Fitting a minibinder to an acyl dehydratase

An exposed strand edge asks a binder for backbone hydrogen bonds, while the oily and charged side chains around it ask for matching shape and chemistry. This site on an acyl dehydratase from Gammaproteobacteria poses both problems at once. Our 69-residue minibinder meets it with two helices, a loop and a strand.

Target sequence: MSLQVNMFDPKFVGHSFPTKTVKVEEGKLRFFSKTIGETNPIYFDKDAARKAGYRSLLVPPTYPFSLTLESESLEEKYVPVGMDLGKLLHGAQKFEYFKEICAEDTVTIDAKIIDIFQKKGGALDFLIEEQTLRNSDGDLLATLTQTFIMRH

Starting binder: RLRISQELAHDLDRFLEEHGASQGLRALFGSVDVDVRRVEFDPDDPDMPSAVELELDRARRTVTVRAYN

Here is the predicted structure of the unmutated complex.
């Protein structure tokens, strides 16, 4: 019998995942900022951040990706749309920035599959996902676009 | 998988810091230039792609990283 090959299922183009709400927890944020080698007081000292015009500790530009991973099982999210985690490559990541995010903000994340396609006669299988981050007032904070690739 | 993403985020964070991210996102987008950088990795390291391309598009307020094998 032939080996069954998982492929991203094109029927999922337009599929929206359940809305997720996360809080930007100060402790996790401080740890992330330290880990990436950041030293500016706006990421560690609330008084410094407020003097610079921020509500609280500033979120570094790449932290929104970590927010999208909170409380999420990649297997439970993506295997139903055809993902084989053993073949997966993170091919690209795009961030678009609209508004600063700070410690203790509540962020609502909506994720949608915006495209599925193949290249190289099906040897490369692509899924494009867009995640939209909003604050509790509904303001757009950022969009994150992931390109996932499976090699068959 | 997430480990590969963490390594990419580290290189991306350094790239952005060199372009003003340490002073907030407004400093990153204070002009209309597009800056592109390519970072190559050890071809013998199986945990890394061969290279990544980092792009800062200040007019669009976007940052993109793309991995190459």
């Amino acid at each position: 019998m032939s080996l069954q090959v998982n492929m991203f299922d094109p029927k999922f183009v337009g599929h929206s995942f359940p809305t997720k709400t996360v809080k930007v927890e100060e402790g996790k944020l401080r740890f992330f900022s330290k880990t990436i080698g950041e030293t500016n007081p706006i990421y560690f000292d609330k008084d410094a951040a407020r003097k610079a015009g921020y509500r609280s500790l500033l979120v570094p530009p790449t932290y929104p990706f970590s927010l999208t991973l909170e409380s999420e099982s990649l297997e439970e999210k993506y295997v139903p749309v055809g993902m084989d985690l053993g073949k997966l490559l993170h091919g690209a990541q795009k961030f678009e920035y609209f508004k600063e995010i700070c410690a203790e903000d509540t962020v609502t994340i909506d994720a949608k599959i915006i495209d599925i396609f193949q290249k190289k006669g099906g040897a490369l299988d692509f899924l494009i996902e867009e995640q939209t981050l909003r604050n509790s007032d509904g303001d757009l904070l950022a969009t994150l676009t992931q390109t996932f690739i499976m090699r068959h | 998988r997430l480990r590969i993403s963490q390594e990419l985020a580290h290189d991306l964070d350094r790239f952005l810091e060199e372009h003003g991210a340490s002073q907030g996102l407004r400093a990153l987008f204070g002009s209309v230039d597009v800056d592109v950088r390519r970072v190559e990795f050890d071809p013998d390291d199986p945990d890394m792609p061969s290279a990544v391309e980092l792009e800062l598009d200040r007019a669009r307020r976007t940052v993109t990283v793309r991995a190459y094998n």

Every structure and every effect on binding described here comes from computation, with nothing measured in the lab. Each round mutates the running best, initially the starting binder.

1. What happens on changing leucine 2 to proline and leucine 12 to lysine? In the binder's first helix, Leu2 rests on target Leu74, and Leu12 on target Thr62 and Phe95. Prediction: a large loss, with no reliable binding pose. Proline may disturb the helix, and lysine probably brings charge into a greasy contact.

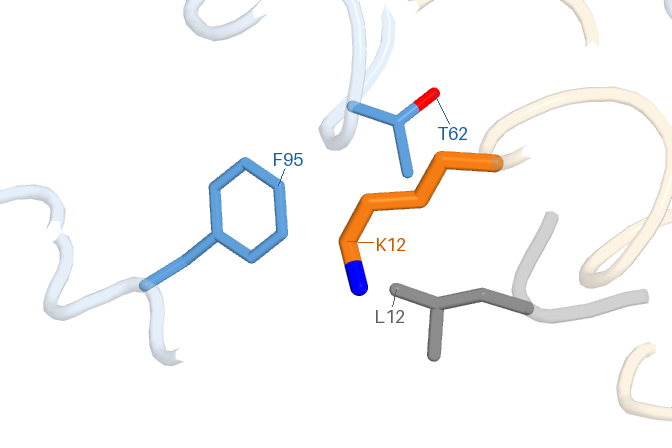
Leucine 12 to lysine, overlaid on the earlier pose near target Thr62 and Phe95, with the old side chain gray, the new orange and the target blue. Only one of the repeated predictions is pictured each time, with dashes for its possible hydrogen bonds; only those that persist from model to model count as bonds in the text.

2. How does leucine 28 to phenylalanine fare? This second-helix residue only grazes target Pro61. Prediction: the variant scores below the running best and cannot be placed confidently. So light a contact does little to explain the loss.

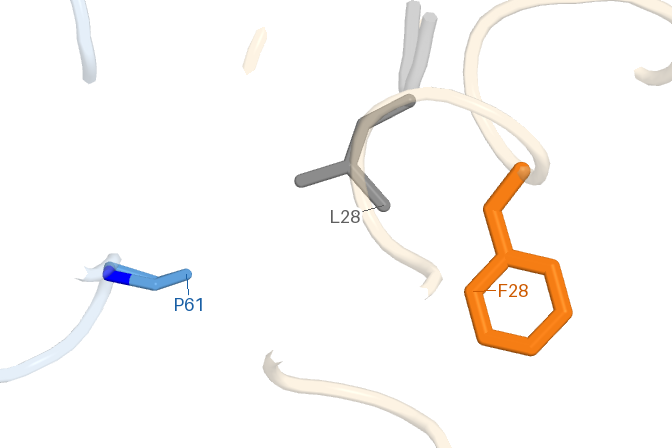
Leucine 28 to phenylalanine beside target Pro61.

3. What about aspartate 13 to leucine with phenylalanine 29 to arginine? The binder's Asp13 touches target Ile36 and hydrogen-bonds to target Thr62, while its Phe29 lies against target Tyr97. Prediction: the modelled interaction gets much weaker, and the pose is uncertain. Losing either the hydrogen bond or the aromatic packing could be responsible.

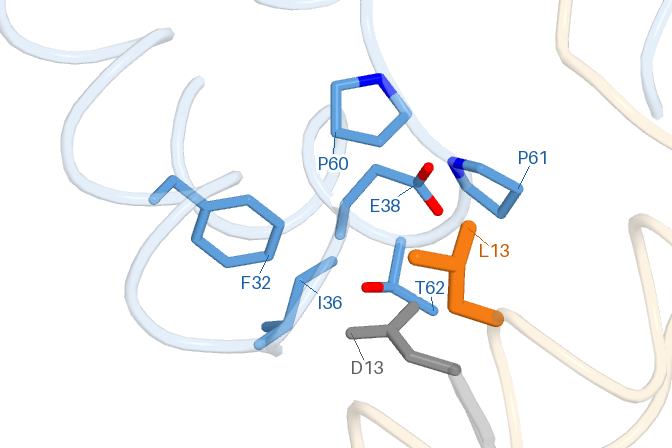
Aspartate 13 to leucine near target Ile36 and Thr62.

4. Suppose we combine leucine 12 to lysine with aspartate 13 to alanine? Between them, these helix neighbors cover target Ile36, Thr62 and Phe95. Prediction: the pair scores far below the running best, without a dependable pose. Nonpolar packing and a hydrogen bond are probably sacrificed together.

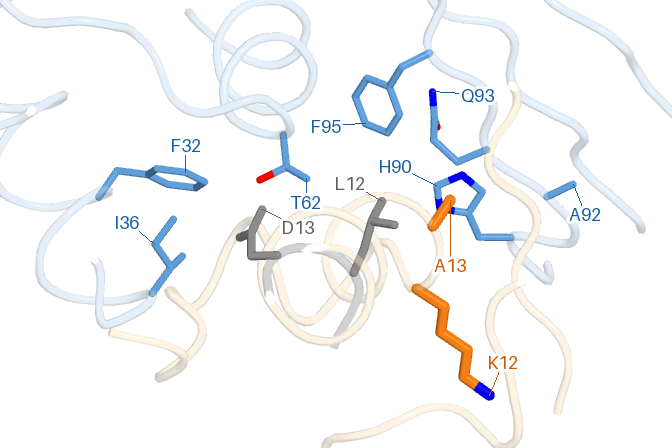
Leucine 12 to lysine and aspartate 13 to alanine, overlaid on the earlier pose near target Ile36, Thr62 and Phe95.

5. What follows from alanine 21 to tryptophan and arginine 60 to lysine? Both sit in binder loops, where the Ala21 backbone hydrogen-bonds to target Tyr43 and Arg60 brushes target Glu96. Prediction: a loss, with the binder's placement unresolved. Tryptophan may crowd its loop, though its effect cannot be separated from the lysine's.

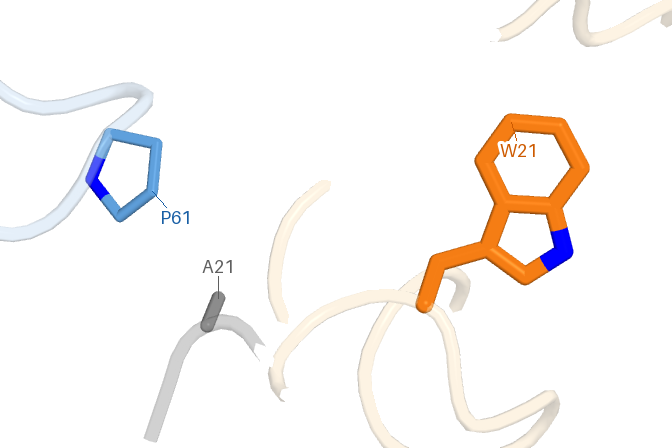
Alanine 21 to tryptophan, overlaid on the earlier pose near target Pro61.

6. How do histidine 10 to glutamate and glutamate 17 to arginine compare? On the first helix, His10 leans on target Ile36, and Glu17 lies near the similarly charged target Glu38. Prediction: a large gain, making this the running best. Binder Glu10 has no lasting target contact, but Arg17 hydrogen-bonds to the backbone of target Ile36 and lies along Gly37 and Glu38. Relief of charge repulsion is a plausible reason, although neither mutation is tested alone.

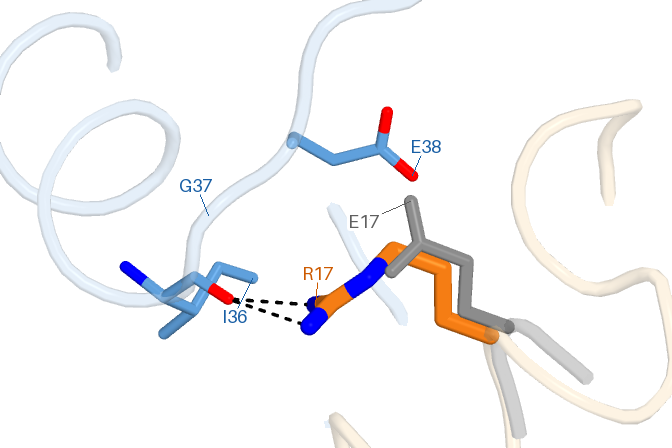
Glutamate 17 to arginine beside target Ile36, Gly37 and Glu38.

7. What of aspartate 13 to valine with threonine 62 to phenylalanine? Binder Asp13 hydrogen-bonds to target Thr62, while the binder's own Thr62, on its third strand, touches target Lys94 and Glu96. Prediction: modelled binding is much weaker, and no clear pose emerges. Both mutations put nonpolar groups beside polar partners, which may be a poor match.

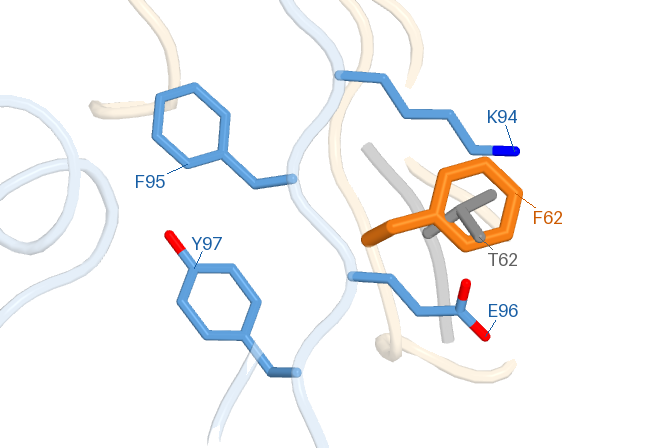
Binder threonine 62 to phenylalanine near target Lys94 and Glu96.

8. What does valine 63 to alanine do? This strand residue pairs its backbone with target Phe95 and nestles against that residue and Tyr97. Prediction: it scores far below the running best. The backbone pairing survives but the side-chain packing disappears, suggesting that alanine leaves the aromatic surface poorly covered in this design.

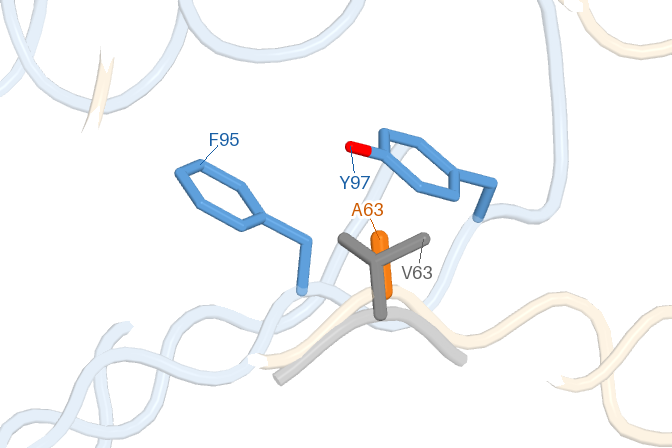
Valine 63 to alanine beside target Phe95 and Tyr97.

9. And leucine 8 to arginine with leucine 25 to phenylalanine? Binder Leu8 meets target His90, while Leu25, in the second helix, meets target Tyr97 and Glu100. Prediction: a large loss, leaving the pose in doubt. Either larger side chain might fit badly where leucine sits.

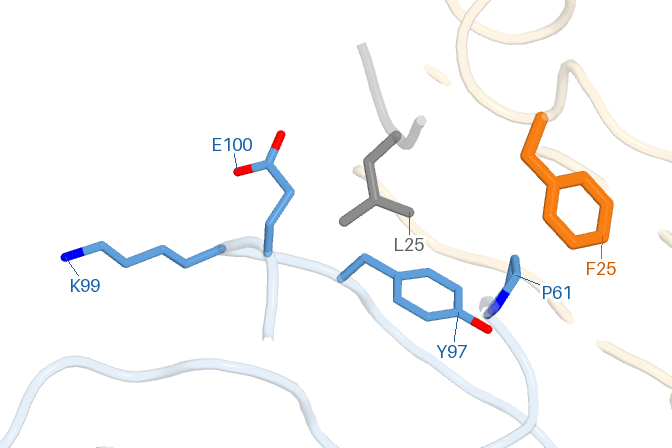
Leucine 25 to phenylalanine, overlaid on the earlier pose near target Tyr97 and Glu100.

10. Does leucine 25 to isoleucine make a difference? The residue facing target Tyr97 and Glu100 keeps its size and oily character. Prediction: the modelled interaction gets far weaker, with no trustworthy pose. Isoleucine branches closer to the backbone, which may suit neither the helix nor the available space.

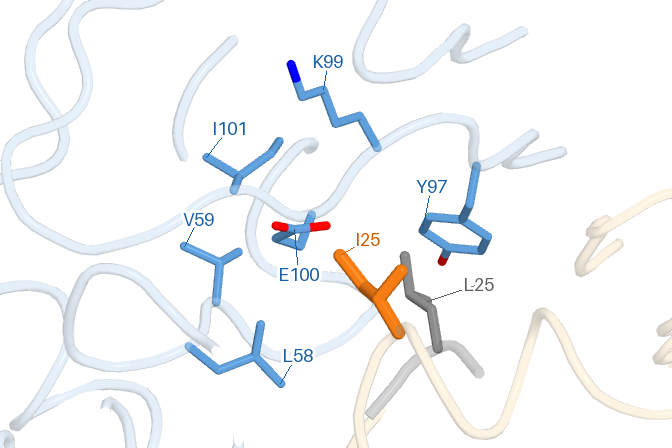
Leucine 25 to isoleucine near target Leu58, Tyr97 and Glu100.

11. Where does alanine 9 to leucine land? In the running best, this first-helix residue only just reaches target Thr62. Prediction: it scores above the running best and takes its place. Leu9 now packs against target Phe65, Gln93 and Phe95, probably filling a partly aromatic hollow that a methyl group leaves open.

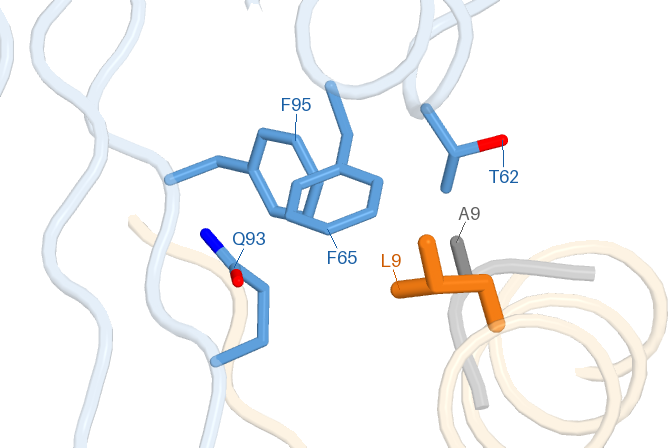
Alanine 9 to leucine among target Thr62, Phe65, Gln93 and Phe95.

12. What comes of leucine 28 to valine and phenylalanine 29 to arginine? Binder Leu28 skims target Pro61, and Phe29 rests on target Tyr97. Prediction: the pair is expected to diminish binding sharply. Neither new residue keeps a steady hold on the target. Binder Arg17 gains a salt bridge to target Glu38, apparently too little to offset lost packing and rearranged loop hydrogen bonds.

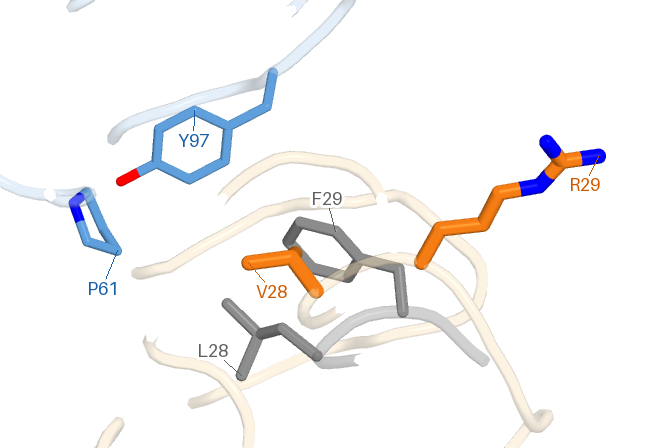
Leucine 28 to valine and phenylalanine 29 to arginine near target Pro61 and Tyr97.

13. How about glutamine 23 to phenylalanine with phenylalanine 29 to glutamate? Loop residue Gln23 lightly touches target Asn40, Ile42 and Tyr54, while binder Phe29 covers target Tyr97. Prediction: a large loss. The new Phe23 settles against target Asn40, Ile42 and Tyr43, but binder Glu29 finds no stable partner. The added ring seemingly cannot replace the one removed.

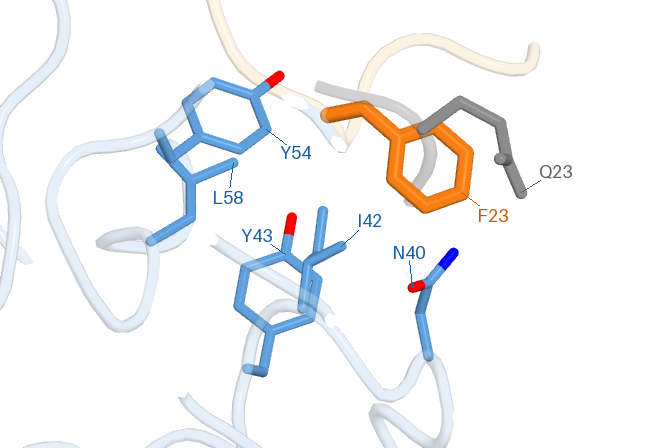
Glutamine 23 to phenylalanine among target Asn40, Ile42, Tyr43 and Tyr54.

14. What if we change aspartate 13 to alanine and arginine 17 to glutamate? They hydrogen-bond to the target's Thr62 and Ile36 backbone, respectively. Prediction: the variant scores far below the running best and lacks a convincing pose. Both bonds are presumably lost, and repulsion from target Glu38 may return.

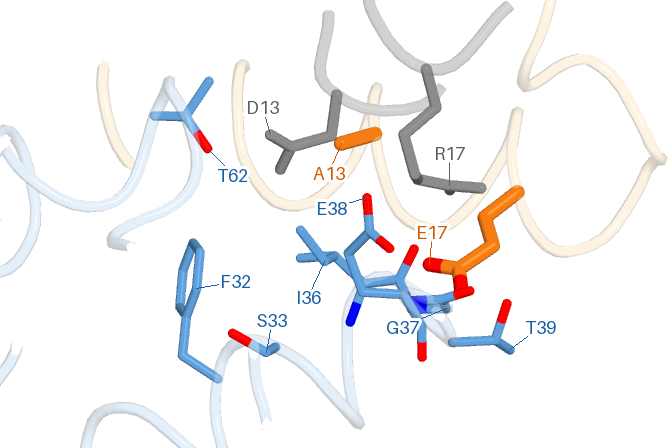
Aspartate 13 to alanine and arginine 17 to glutamate, overlaid on the earlier pose near target Ile36, Glu38 and Thr62.

15. How does the strand take arginine 61 to threonine and threonine 62 to aspartate? Binder Arg61 hydrogen-bonds to the backbone of target Tyr97, and binder Thr62 contacts target Lys94 and Glu96. Prediction: a much weaker modelled interaction, of uncertain geometry. Threonine lacks arginine's reach, while aspartate favors strands poorly and may repel target Glu96.

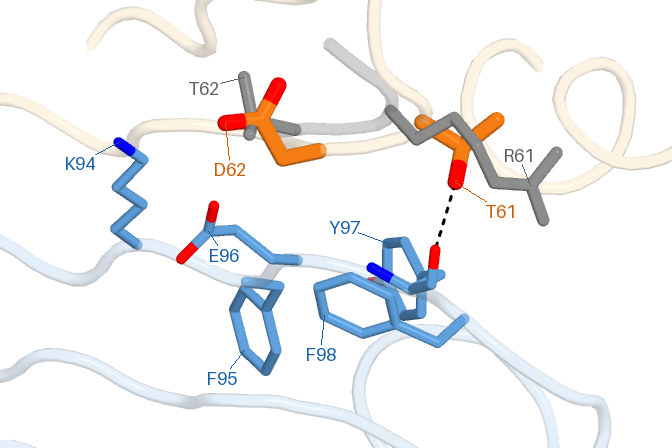
Arginine 61 to threonine and threonine 62 to aspartate along target Lys94, Glu96 and Tyr97.

16. What results from aspartate 13 to leucine plus leucine 25 to alanine? Binder Asp13 engages target Ile36 and Thr62, and Leu25 now touches target Pro61, Tyr97 and Glu100. Prediction: a large loss, with no settled placement. Both helices may lose a foothold.

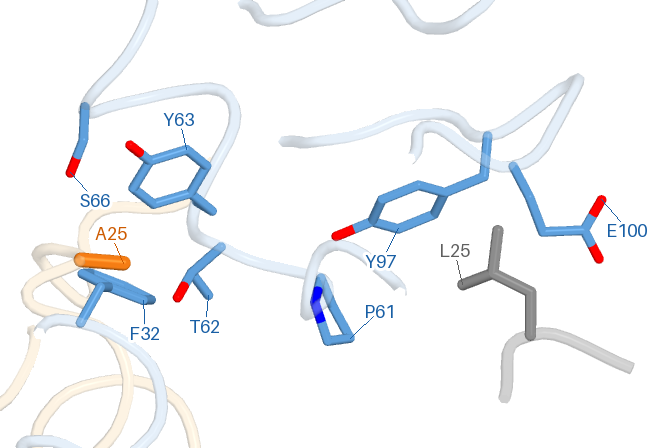
Leucine 25 to alanine, overlaid on the earlier pose near target Pro61, Tyr97 and Glu100.

17. What does leucine 25 to alanine do alone? The same contacts with target Pro61, Tyr97 and Glu100 are in play. Prediction: it too is expected to impair binding severely. Ala25 touches target Lys99 instead. Taken with the isoleucine result, this suggests that both leucine's bulk and its shape matter.

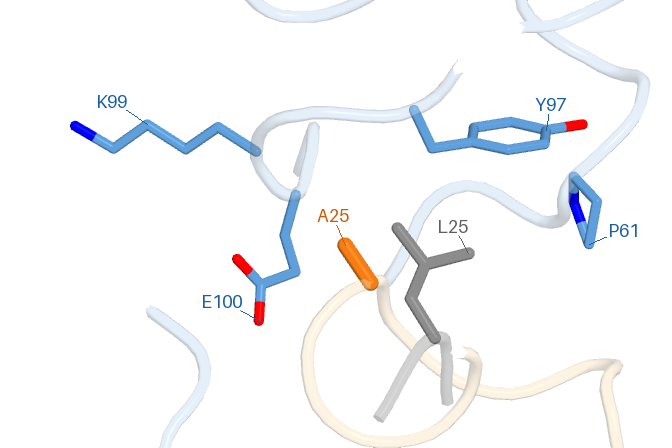
Leucine 25 to alanine near target Pro61, Tyr97, Lys99 and Glu100.

18. What about valine 63 to alanine together with asparagine 69 to tyrosine? Binder Val63 lies against target Phe95 and Tyr97, while the terminal Asn69 hardly reaches target Arg151. Prediction: a gain, and both mutations join the running best. Ala63 keeps only its backbone pairing, but Tyr69 rests on target Leu89 and makes a backbone hydrogen bond to target Lys120. Because alanine alone fares badly in round 8, tyrosine is the likelier contributor, though that earlier binder lacks Leu9.

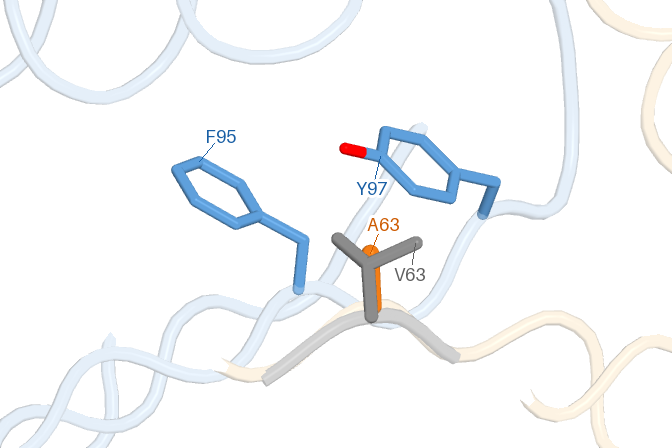
Valine 63 to alanine next to target Phe95 and Tyr97.

19. How do leucine 8 to serine and alanine 67 to leucine fare? Binder Leu8 touches target His90, and Ala67 pairs its backbone with target Gly91. Prediction: the variant scores far below the running best. Leu67 keeps the pairing without adding packing, while binder Ser8 and Ser5 both lose hold of target His90, suggesting that the first helix shifts.

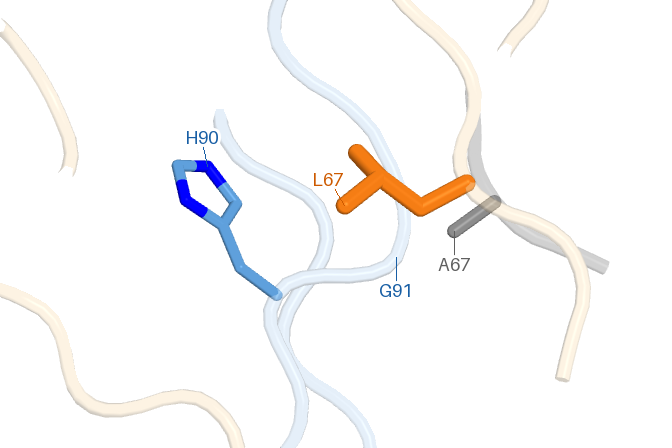
Alanine 67 to leucine beside target His90 and Gly91.

The best design overall carries Leu9, Glu10, Arg17, Ala63 and Tyr69, from rounds 6, 11 and 18. It scores far above the start, with a confidently predicted interface.

Final binder: RLRISQELLEDLDRFLREHGASQGLRALFGSVDVDVRRVEFDPDDPDMPSAVELELDRARRTATVRAYY

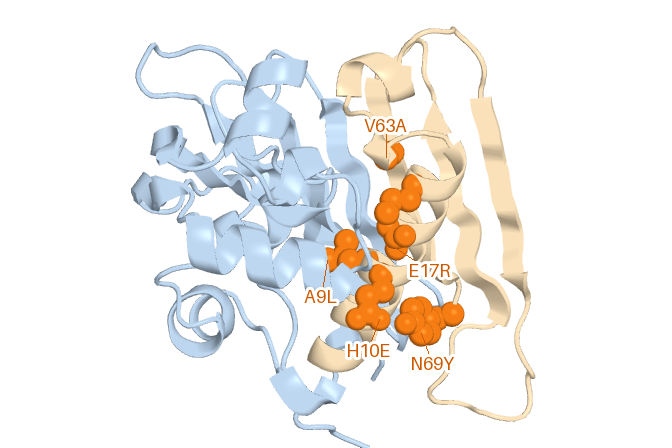
The final complex, with the target pale blue, the binder pale orange and side chains that differ from the start as orange spheres.

For this target, the predictions favor a binder strand whose positions 61, 63, 65 and 67 pair with the backbone of target Tyr97, Phe95, Gln93 and Gly91. Beside it they favor well-fitted nonpolar side chains, most clearly leucine at 9 against target Phe65 and Phe95, and leucine at 25 against target Tyr97. Paired mutations give less direct support for binder Leu8, Leu12, Phe29 and Tyr69, a hydrogen-bonding aspartate at 13, and arginine at 17 near target Glu38. At 63, valine beats alanine in the only isolated comparison, even though the best design carries alanine.

The predictions argue against shrinking or reshaping binder Leu25 and against phenylalanine at 28. More tentatively, they disfavor charge at binder positions 12 and 29, and acidic side chains facing target Glu38 or Glu96.